# Reading a nanobody interface: L-dopachrome isomerase

The target is an L-dopachrome isomerase from a flowering plant (Mesangiospermae), possibly one domain of the full protein. The binder is a 122-residue nanobody. Every structure and outcome here is computed rather than measured.

Target sequence: MPTLNLFTNLPVDTVVASDILRDATKAVAKIIGKPESYVMILLNGGVPIAFAGTEEPAAYGELISIGGLGPSVNGKLSSTIAEILQTKLYIDSSRFYIKFYDVQRSFFGFNGSTF

Starting design: QVQLQESGGGLVQAGGSLRLSCAASGTTFRIVGSGWYRQAPGKERELVAGITSRGKAFYADSVKGRFTISRDNAKNTVYLQMNSLKPEDTAVYYCAVIVLELGEGGEYEYYWGQGTQVTVSS

Computed backbone of the complex, before any changes:
């Protein structure tokens, strides 16, 4: 159920995308402490982004989880995801925002039901 | 279109040094991110070093302190200085860049070099 949705104005080819998806899956599962089988990563390349008045390389992320979030975990998620984007897409961490959403089980659908 | 030309590879003894160069050429463009990757036989391609869109250098843990990446914007060239080379550094080294192709509707594009062999003998 941890869901990370990433957007960037950079193009992301198939090989780079696979690397990001794999690395992000492992990192999210490990840091939140949930099975990889419940982690979903979405990666959206080529999205127009302006940040601080420029269209230089940038990214935005949203991470949704049923619990497992907090100041310490969120800090580690933020820094680890920023590092993945830096190493794979050369995006500077100063041009990346991520927002965290803690949600209740009944507000998260899966397998034709809620959690 | 942008083309990349790597140079500077070769055979070197352990403890030695090499400097790789990656020259970008083509119609009007600006480099907005760059890096060096390597692939040894039977292994996946891995990051060695990169320069972010804001000019920050970053390195794989295995090469920190031994390798230095730099960029000459006037020459559109990215360099990798490799010192204290080890046999495990033996690989084909690839330059990669993200460019902004300048023109109406400017676009970001990825380009990869063809690779240069680095062989470190023990």
């Amino acid at each position: 159920m941890p869901t990370l949705n990433l957007f960037t104005n950079l193009p992301v080819d198939t090989v780079v995308a696979s690397d990001i998806l794999r690395d992000a899956t492992k990192a999210v599962a490990k840091i939140i402490g949930k099975p990889e089988s419940y982690v979903m990563i979405l990666l959206n390349g080529g999205v127009p982004i302006a940040f601080a008045g420029t269209e230089e390389p940038a990214a935005y992320g949203e991470l949704i989880s049923i619990g497992g979030l907090g100041p310490s975990v969120n800090g580690k998620l933020s820094s680890t995801i920023a590092e993945i984007l830096q190493t794979k897409l050369y995006i500077d961490s100063s041009r990346f925002y991520i927002k965290f959403y803690d949600v209740q089980r009944s507000f998260f659908g899966f397998n034709g039901s809620t959690f | 279109q942008v083309q990349l030309q790597e140079s500077g590879g070769g055979l070197v003894q352990a403890g030695g040094s090499l400097r790789l160069s990656c020259a970008a050429s083509g119609t009007t463009f600006r480099i907005v991110g760059s890096g060096w990757y390597r692939q040894a036989p039977g292994k996946e391609r891995e990051l060695v070093a990169g320069i972010t869109s804001r000019g920050k250098a970053f390195y794989a843990d295995s090469v920190k302190g031994r390798f230095t990446i730099s960029r000459d914007n006037a020459k559109n060239t990215v360099y990798l200085q490799m010192n204290s080379l080890k046999p495990e550094d033996t690989a084909v080294y690839y330059c990669a860049v993200i460019v902004l192709e300048l023109g109406e509707g400017g676009e970001y594009e990825y380009y990869w070099g063809q690779g240069t062999q680095v062989t470190v003998s023990s």

Numbering runs sequentially along each chain, without an antibody numbering scheme.

The nanobody sits across the target's helical residues Q86 to L89 and the neighbouring loops. In CDR1, R30 forms a salt bridge with target E56, and V32 rests on P57. Framework residues Y37 and L47 meet target T87, and Y37 also reaches Y90. CDR2 covers parts of the target stretch from Q86 to R95, while CDR3 lies against L10, P11, P57, L89 and Y90.

Each round makes replacements in the parent sequence, the best design so far, and is judged against it.

## Round 1: Position 58

We begin with F to L at binder position 58, in CDR2, where the phenylalanine lies against target Q86, T87 and Y90. The modelled interaction gets weaker. L58 retains only Q86, and although binder T52 now reaches Y90, leucine probably cannot cover the surface that the flat ring spans.

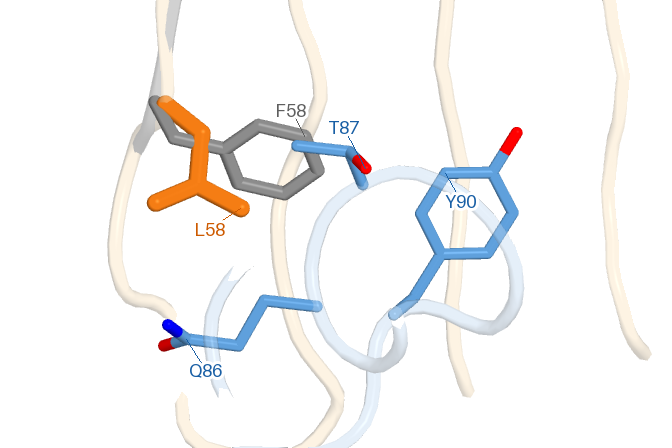
F to L at position 58 beside target Q86, T87 and Y90, with the old side chain gray, the new one orange and target residues blue. These views use one predicted model apiece and draw its polar contacts as dashes; the text counts only contacts that most of the models share.

## Round 2: Position 34

The replacement is S to T at position 34, a CDR1 residue that only grazes target Y90. It is predicted to be tolerated, with no real gain, and the parent stays. T34 is just as peripheral, so the extra methyl group seems to find little to do.

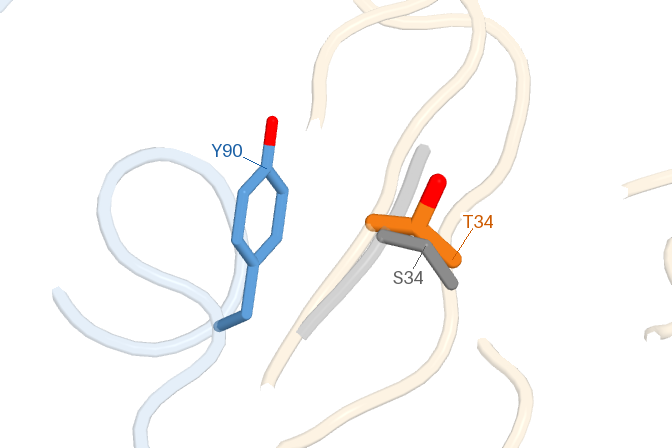
S to T at position 34, with target Y90.

## Round 3: Positions 33 and 52

G to A at position 33 comes with T to V at position 52. G33, in CDR1, brushes target Y90; T52, in CDR2, contacts Q86 and hydrogen-bonds to D92. The variant comes out far behind in the prediction, with no reliable binding pose. Valine lacks the hydroxyl for that bond and alanine may crowd the glycine site, but we cannot separate the effects.

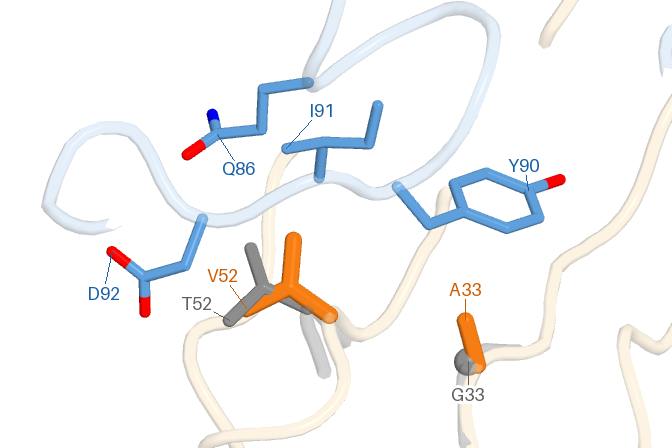
G to A at position 33 and T to V at position 52, with target Q86, Y90, I91 and D92.

## Round 4: Positions 33 and 58

Next come G to D at position 33, at the edge of target Y90, and F to Y at position 58, over Q86, T87 and Y90. Predicted affinity decreases sharply, and the complex cannot be modelled with confidence. Both replacements add polar groups near Y90, which could be costly to bury.

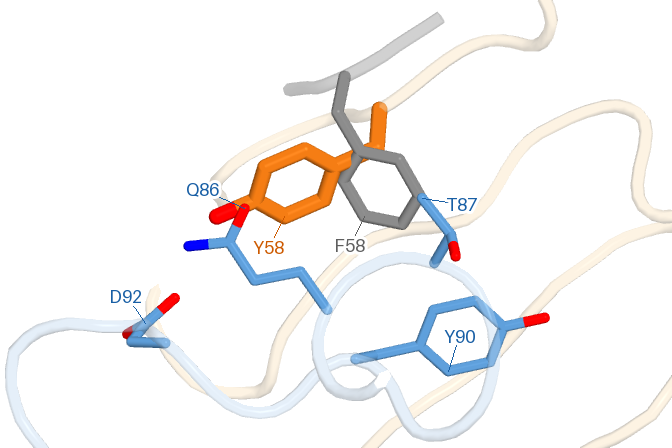
F to Y at position 58, with target Q86, T87, Y90 and D92.

## Round 5: Position 52

T to F at position 52 replaces the threonine that sits against target Q86 and hydrogen-bonds to D92. This is predicted to be severely damaging. No dependable pose emerges; a plausible explanation is that the ring is too large for the space.

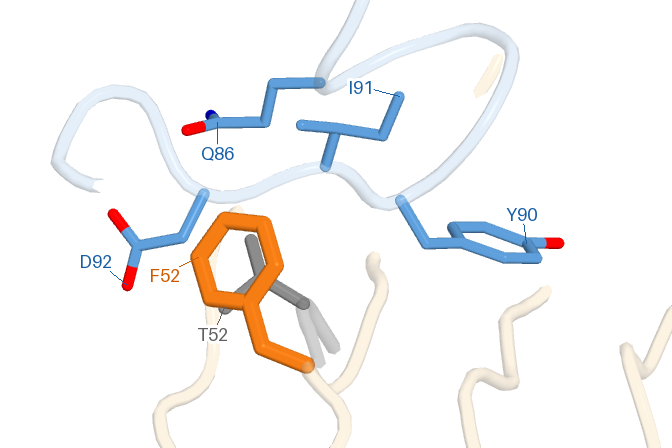
T to F at position 52, with target Q86, Y90, I91 and D92.

## Round 6: Positions 35 and 56

We pair G to K at position 35, in CDR1, with K to Q at position 56, in CDR2. G35 skims target Y90, and K56 skims Q86 and D92. The pair comes out behind in the prediction.

K35 lies on Y90 and hydrogen-bonds to the T87 backbone, while Q56 bonds to Q86 and S93. However, binder Y37 loses its hydrogen bonds to T87 and Y90, and V32 leaves P57. The new contacts may simply displace more useful ones.

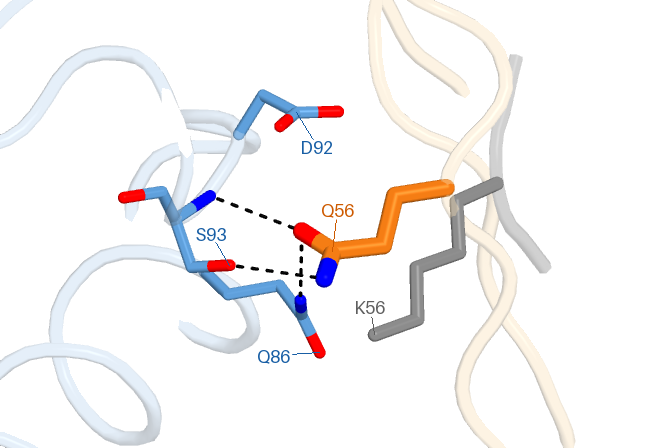
K to Q at position 56, with target Q86, D92 and S93.

## Round 7: Positions 58 and 96

F to L at position 58 again removes the ring from target Q86, T87 and Y90, now alongside A to M at position 96, a CDR3 residue in marginal contact with Y90. The modelled interaction gets much weaker, and the binder's placement is uncertain. Leucine alone costs less in round 1, so methionine apparently adds to the damage in this combination.

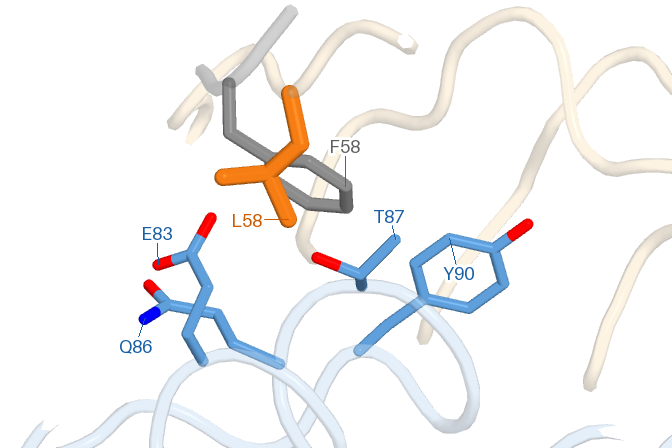
F to L at position 58, with target E83, Q86, T87 and Y90.

## Round 8: Positions 96 and 109

Both replacements fall in CDR3: A to R at position 96 and E to R at position 109. The old residues only just reach target Y90 and P11, respectively. Predicted affinity increases, and this variant becomes the parent sequence.

R96 lies along Y90 and hydrogen-bonds to it and to the K88 backbone, as arginine's long stem and polar tip allow. R109 has no persistent target contact. The contacts suggest R96 as the cause, but neither replacement is tested alone.

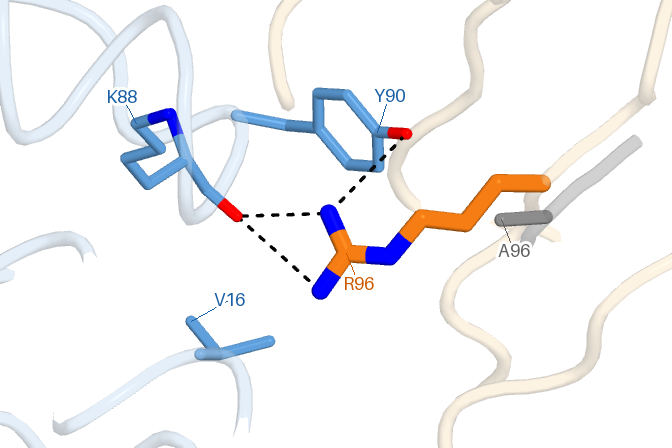
A to R at position 96, with target V16, K88 and Y90.

## Round 9: Position 58

F to L at position 58 is now made in the new parent, where F58 still spans target Q86, T87 and Y90. It is predicted to be damaging. Once more L58 keeps only Q86, suggesting that the added arginines do not make the ring dispensable.

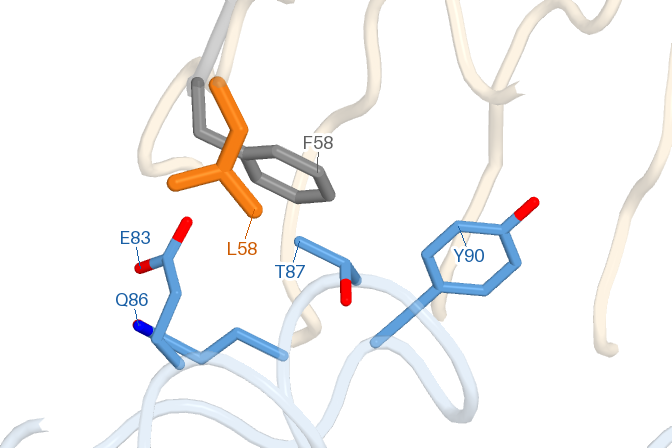
F to L at position 58, with target E83, Q86, T87 and Y90.

## Round 10: Positions 30 and 33

R to Y at position 30 accompanies G to Y at position 33. R30 forms the salt bridge with target E56, and G33 borders Y90. The variant falls far behind in the prediction and has no trustworthy pose. Losing the charge pair, forcing a ring into the glycine site, or both could be responsible.

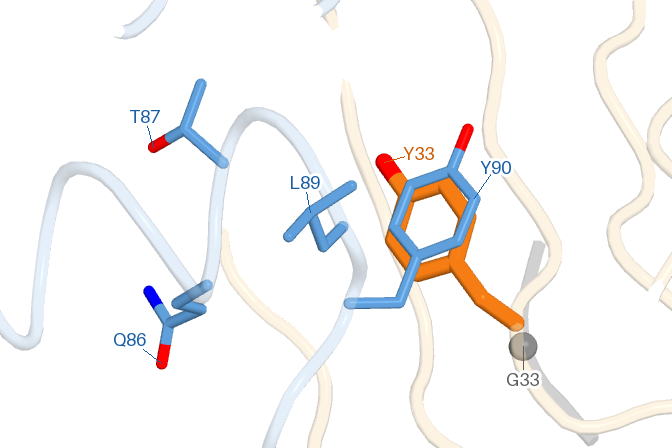
G to Y at position 33, with the variant laid onto the earlier design's pose beside target Q86, T87, L89 and Y90.

## Round 11: Position 52

T to I at position 52 alters the side chain that contacts target Q86 and hydrogen-bonds to D92. The replacement is predicted to be tolerated, leaving the parent in place.

I52 nestles against Y90 and D92 without the hydrogen bond, and binder K56 gains one to Q86, while V32 and S53 leave P57. Gains and losses seem to cancel. The hydroxyl thus appears dispensable, which casts suspicion on A33 in round 3.

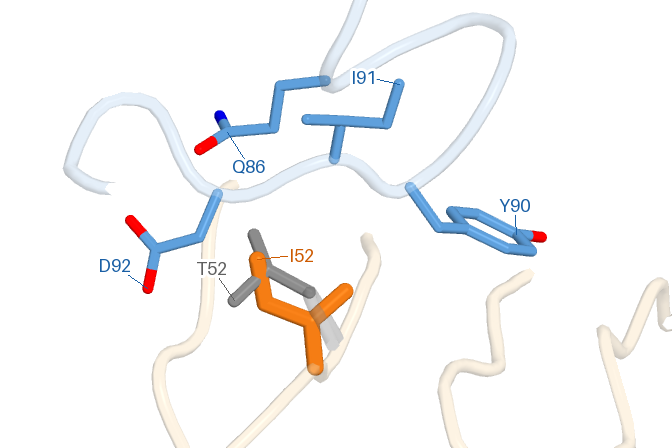
T to I at position 52, with target Q86, Y90, I91 and D92.

## Round 12: Position 34

Here we make S to A at position 34, on the fringe of target Y90. The modelled interaction gets stronger, and A34 joins the parent sequence.

Alanine itself remains peripheral. Binder Y110 gains contact with Y90 and trades a hydrogen bond to the P11 backbone for one to the L89 backbone, while Y37 loses its bond to T87. The benefit is probably indirect: dropping the hydroxyl, which threonine retains, may let neighbours settle differently.

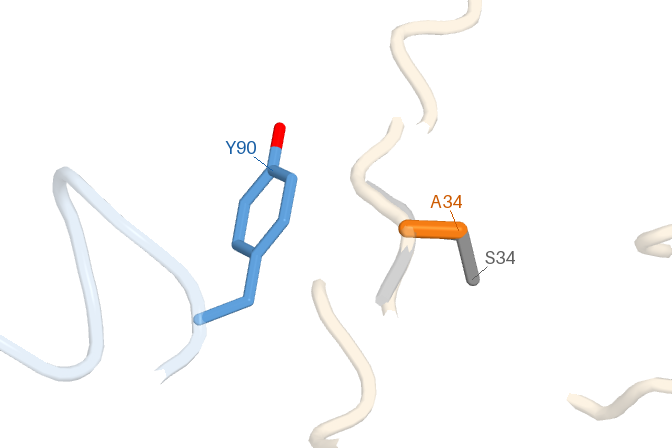
S to A at position 34, with target Y90.

## Round 13: Position 35

G to L at position 35 adds a side chain where the binder only brushes target Y90. Predicted affinity decreases greatly. L35 does press on Y90, but binder F58 loses its contact with that residue and Y37 its hydrogen bond. The R30 salt bridge also goes, and new ones elsewhere fail to compensate. Leucine seems to take space that the original arrangement needs.

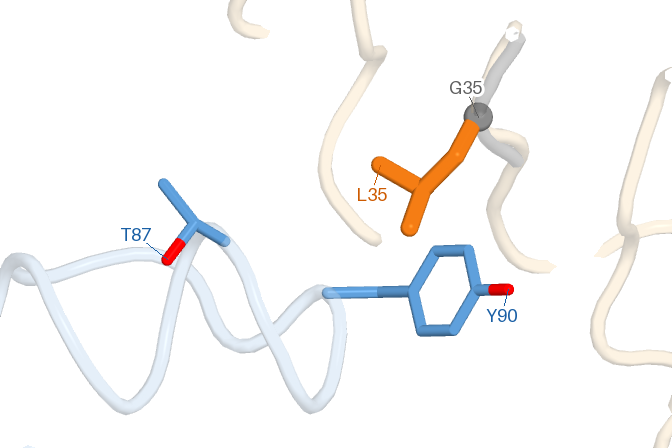
G to L at position 35, with target T87 and Y90.

## Round 14: Positions 33 and 58

G to Q at position 33, beside target Y90, is combined with F to E at position 58, over Q86, T87 and Y90. Together they are predicted to be highly damaging.

The binder shifts. Q33 hydrogen-bonds to the L89 backbone and E58 to Q86, and both touch Y90, but binder T52 leaves D92 and Y37 loses its bond to Y90. The new polar contacts apparently cannot make up for the original fit.

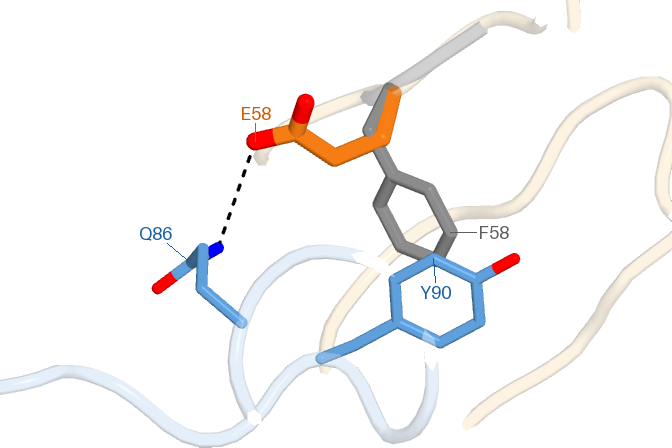
F to E at position 58, with the old binder laid onto the new pose beside target Q86 and Y90.

## Round 15: Positions 98 and 110

In CDR3 we make I to V at position 98 and Y to F at position 110. I98 rests on target L10 and Y90; Y110 covers P11, L89 and Y90 and hydrogen-bonds to the L89 backbone. The variant comes out ahead in the prediction, and both replacements are carried forward.

V98 withdraws to light contact, while F110 gives up the hydrogen bond and adds L10. The smaller valine may let the ring settle into this largely nonpolar patch, though the gain belongs to the pair.

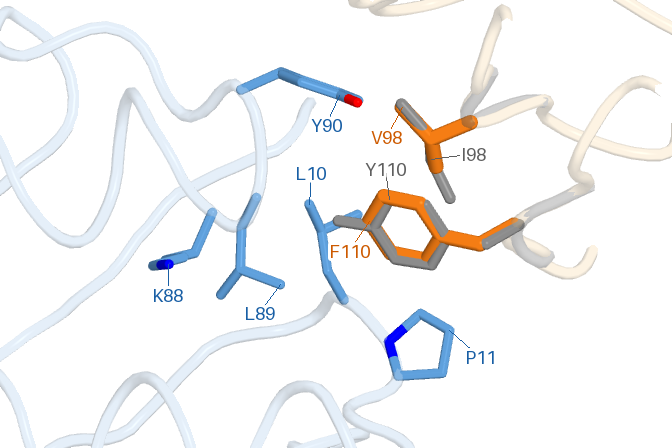
I to V at position 98 and Y to F at position 110, with target L10, P11, K88, L89 and Y90.

## Round 16: Positions 52 and 108

T to Y at position 52 comes with Y to L at position 108, in CDR3. T52 contacts target Q86, Y90 and D92; Y108 lies on L10, P11 and P57 and hydrogen-bonds to the E55 backbone. The modelled interaction gets far weaker, with no credible pose. A ring at 52 may suffice to explain this, as in round 5, so the effect of L108 remains unknown.

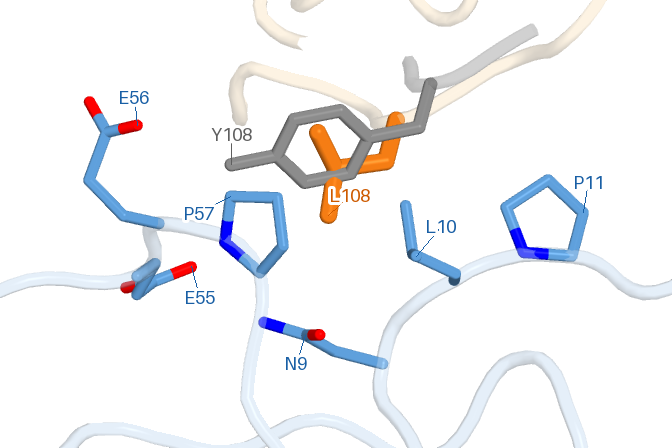
Y to L at position 108, with target N9, L10, P11, E55, E56 and P57.

## Round 17: Positions 53 and 58

The replacements, both in CDR2, are S to R at position 53 and F to T at position 58. S53 rests on target P57, and F58 on Q86, T87 and Y90. Predicted affinity decreases steeply. R53 only skirts E56 and Y90, T58 holds just T87, and binder R30 loses its salt bridge. Reduced coverage at both positions probably contributes.

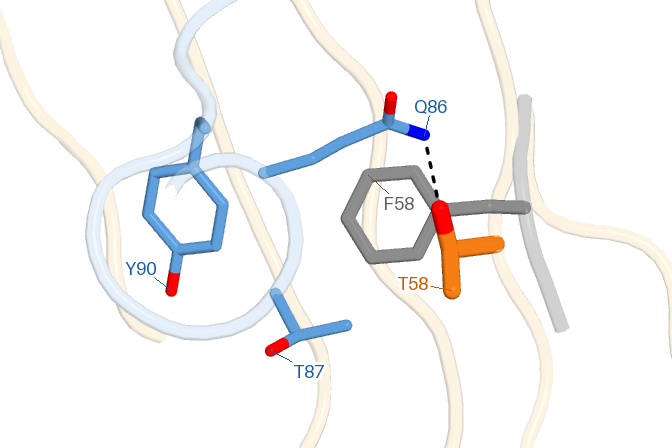
F to T at position 58, with target Q86, T87 and Y90.

## Round 18: Positions 35 and 51

We combine G to N at position 35 with I to L at position 51, in CDR2; both old residues lightly touch target Y90. The pair is predicted to be strongly damaging.

L51 stays marginal. N35 hydrogen-bonds to Y90 and the T87 backbone, but binder Y37 loses its Y90 bond and reaches V16 and D19, and T52 leaves D92. Every side chain tried at 35 accompanies the loss of that Y37 bond, which points to crowding.

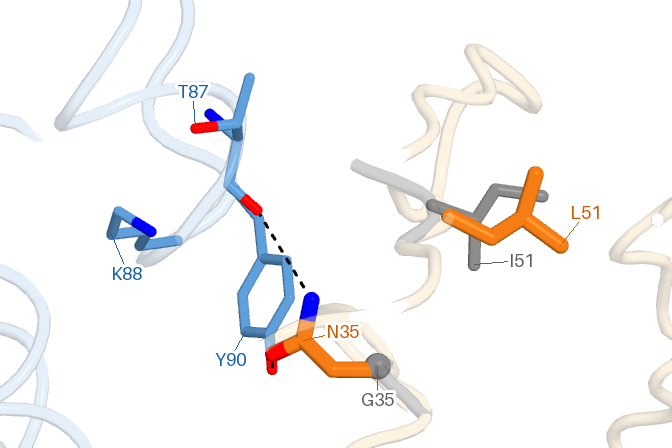
G to N at position 35 and I to L at position 51, with the old binder laid onto the new pose beside target T87, K88 and Y90.

## Round 19: Position 110

F to I at position 110 replaces the ring lying across target L10, P11, L89 and Y90. The variant comes out far behind in the prediction. I110 contacts P11, V12 and D13 instead, while binder Y37 loses its Y90 bond and T52 leaves D92. Hydrophobicity alone seems insufficient; the patch probably needs a broad, flat side chain.

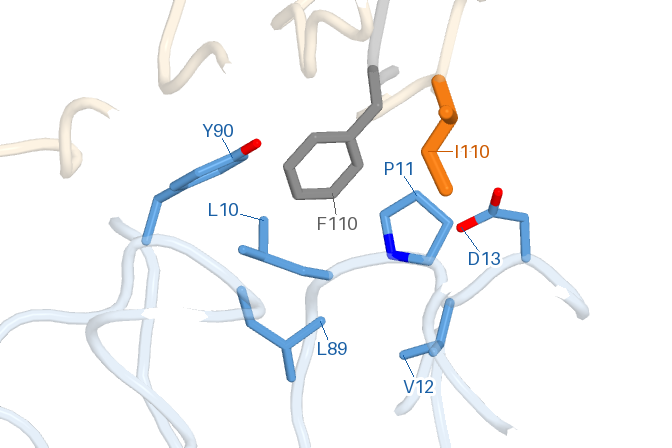
F to I at position 110, with target L10, P11, V12, D13, L89 and Y90.

## What this target wants from a binder

The best design is the one from round 15, which carries A34, R96, V98, R109 and F110. It comes out far ahead of the start in the prediction, and its interface is modelled with confidence.

Final design: QVQLQESGGGLVQAGGSLRLSCAASGTTFRIVGAGWYRQAPGKERELVAGITSRGKAFYADSVKGRFTISRDNAKNTVYLQMNSLKPEDTAVYYCRVVVLELGEGGEYRFYWGQGTQVTVSS

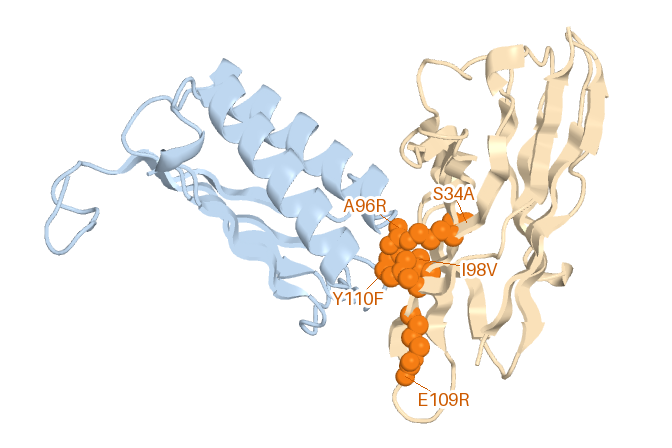
The whole final complex, with the target pale blue, the binder pale orange and side chains that differ from the start as orange spheres.

The predictions favor a binder that surrounds target Y90. Aromatic rings suit positions 58 and 110: F58 covers Q86, T87 and Y90, and F110, introduced with V98, covers L10, P11, L89 and Y90. Binder Y37 and R96 add both packing and hydrogen bonds to Y90, although R96 is only tested together with R109. At the edges, R30 pairs with target E56 and Y108 covers L10, P11 and P57, but their individual worth is untested.

Elsewhere, the predictions favor modest size: alanine at 34, threonine or isoleucine at 52, and glycine at 35. Glycine is also the cautious choice at 33, where every replacement fares badly, though always alongside another. Avoid rings at 52, aliphatic substitutes for the rings at 58 and 110, and side chains that gain their own contact with Y90 by displacing their neighbours.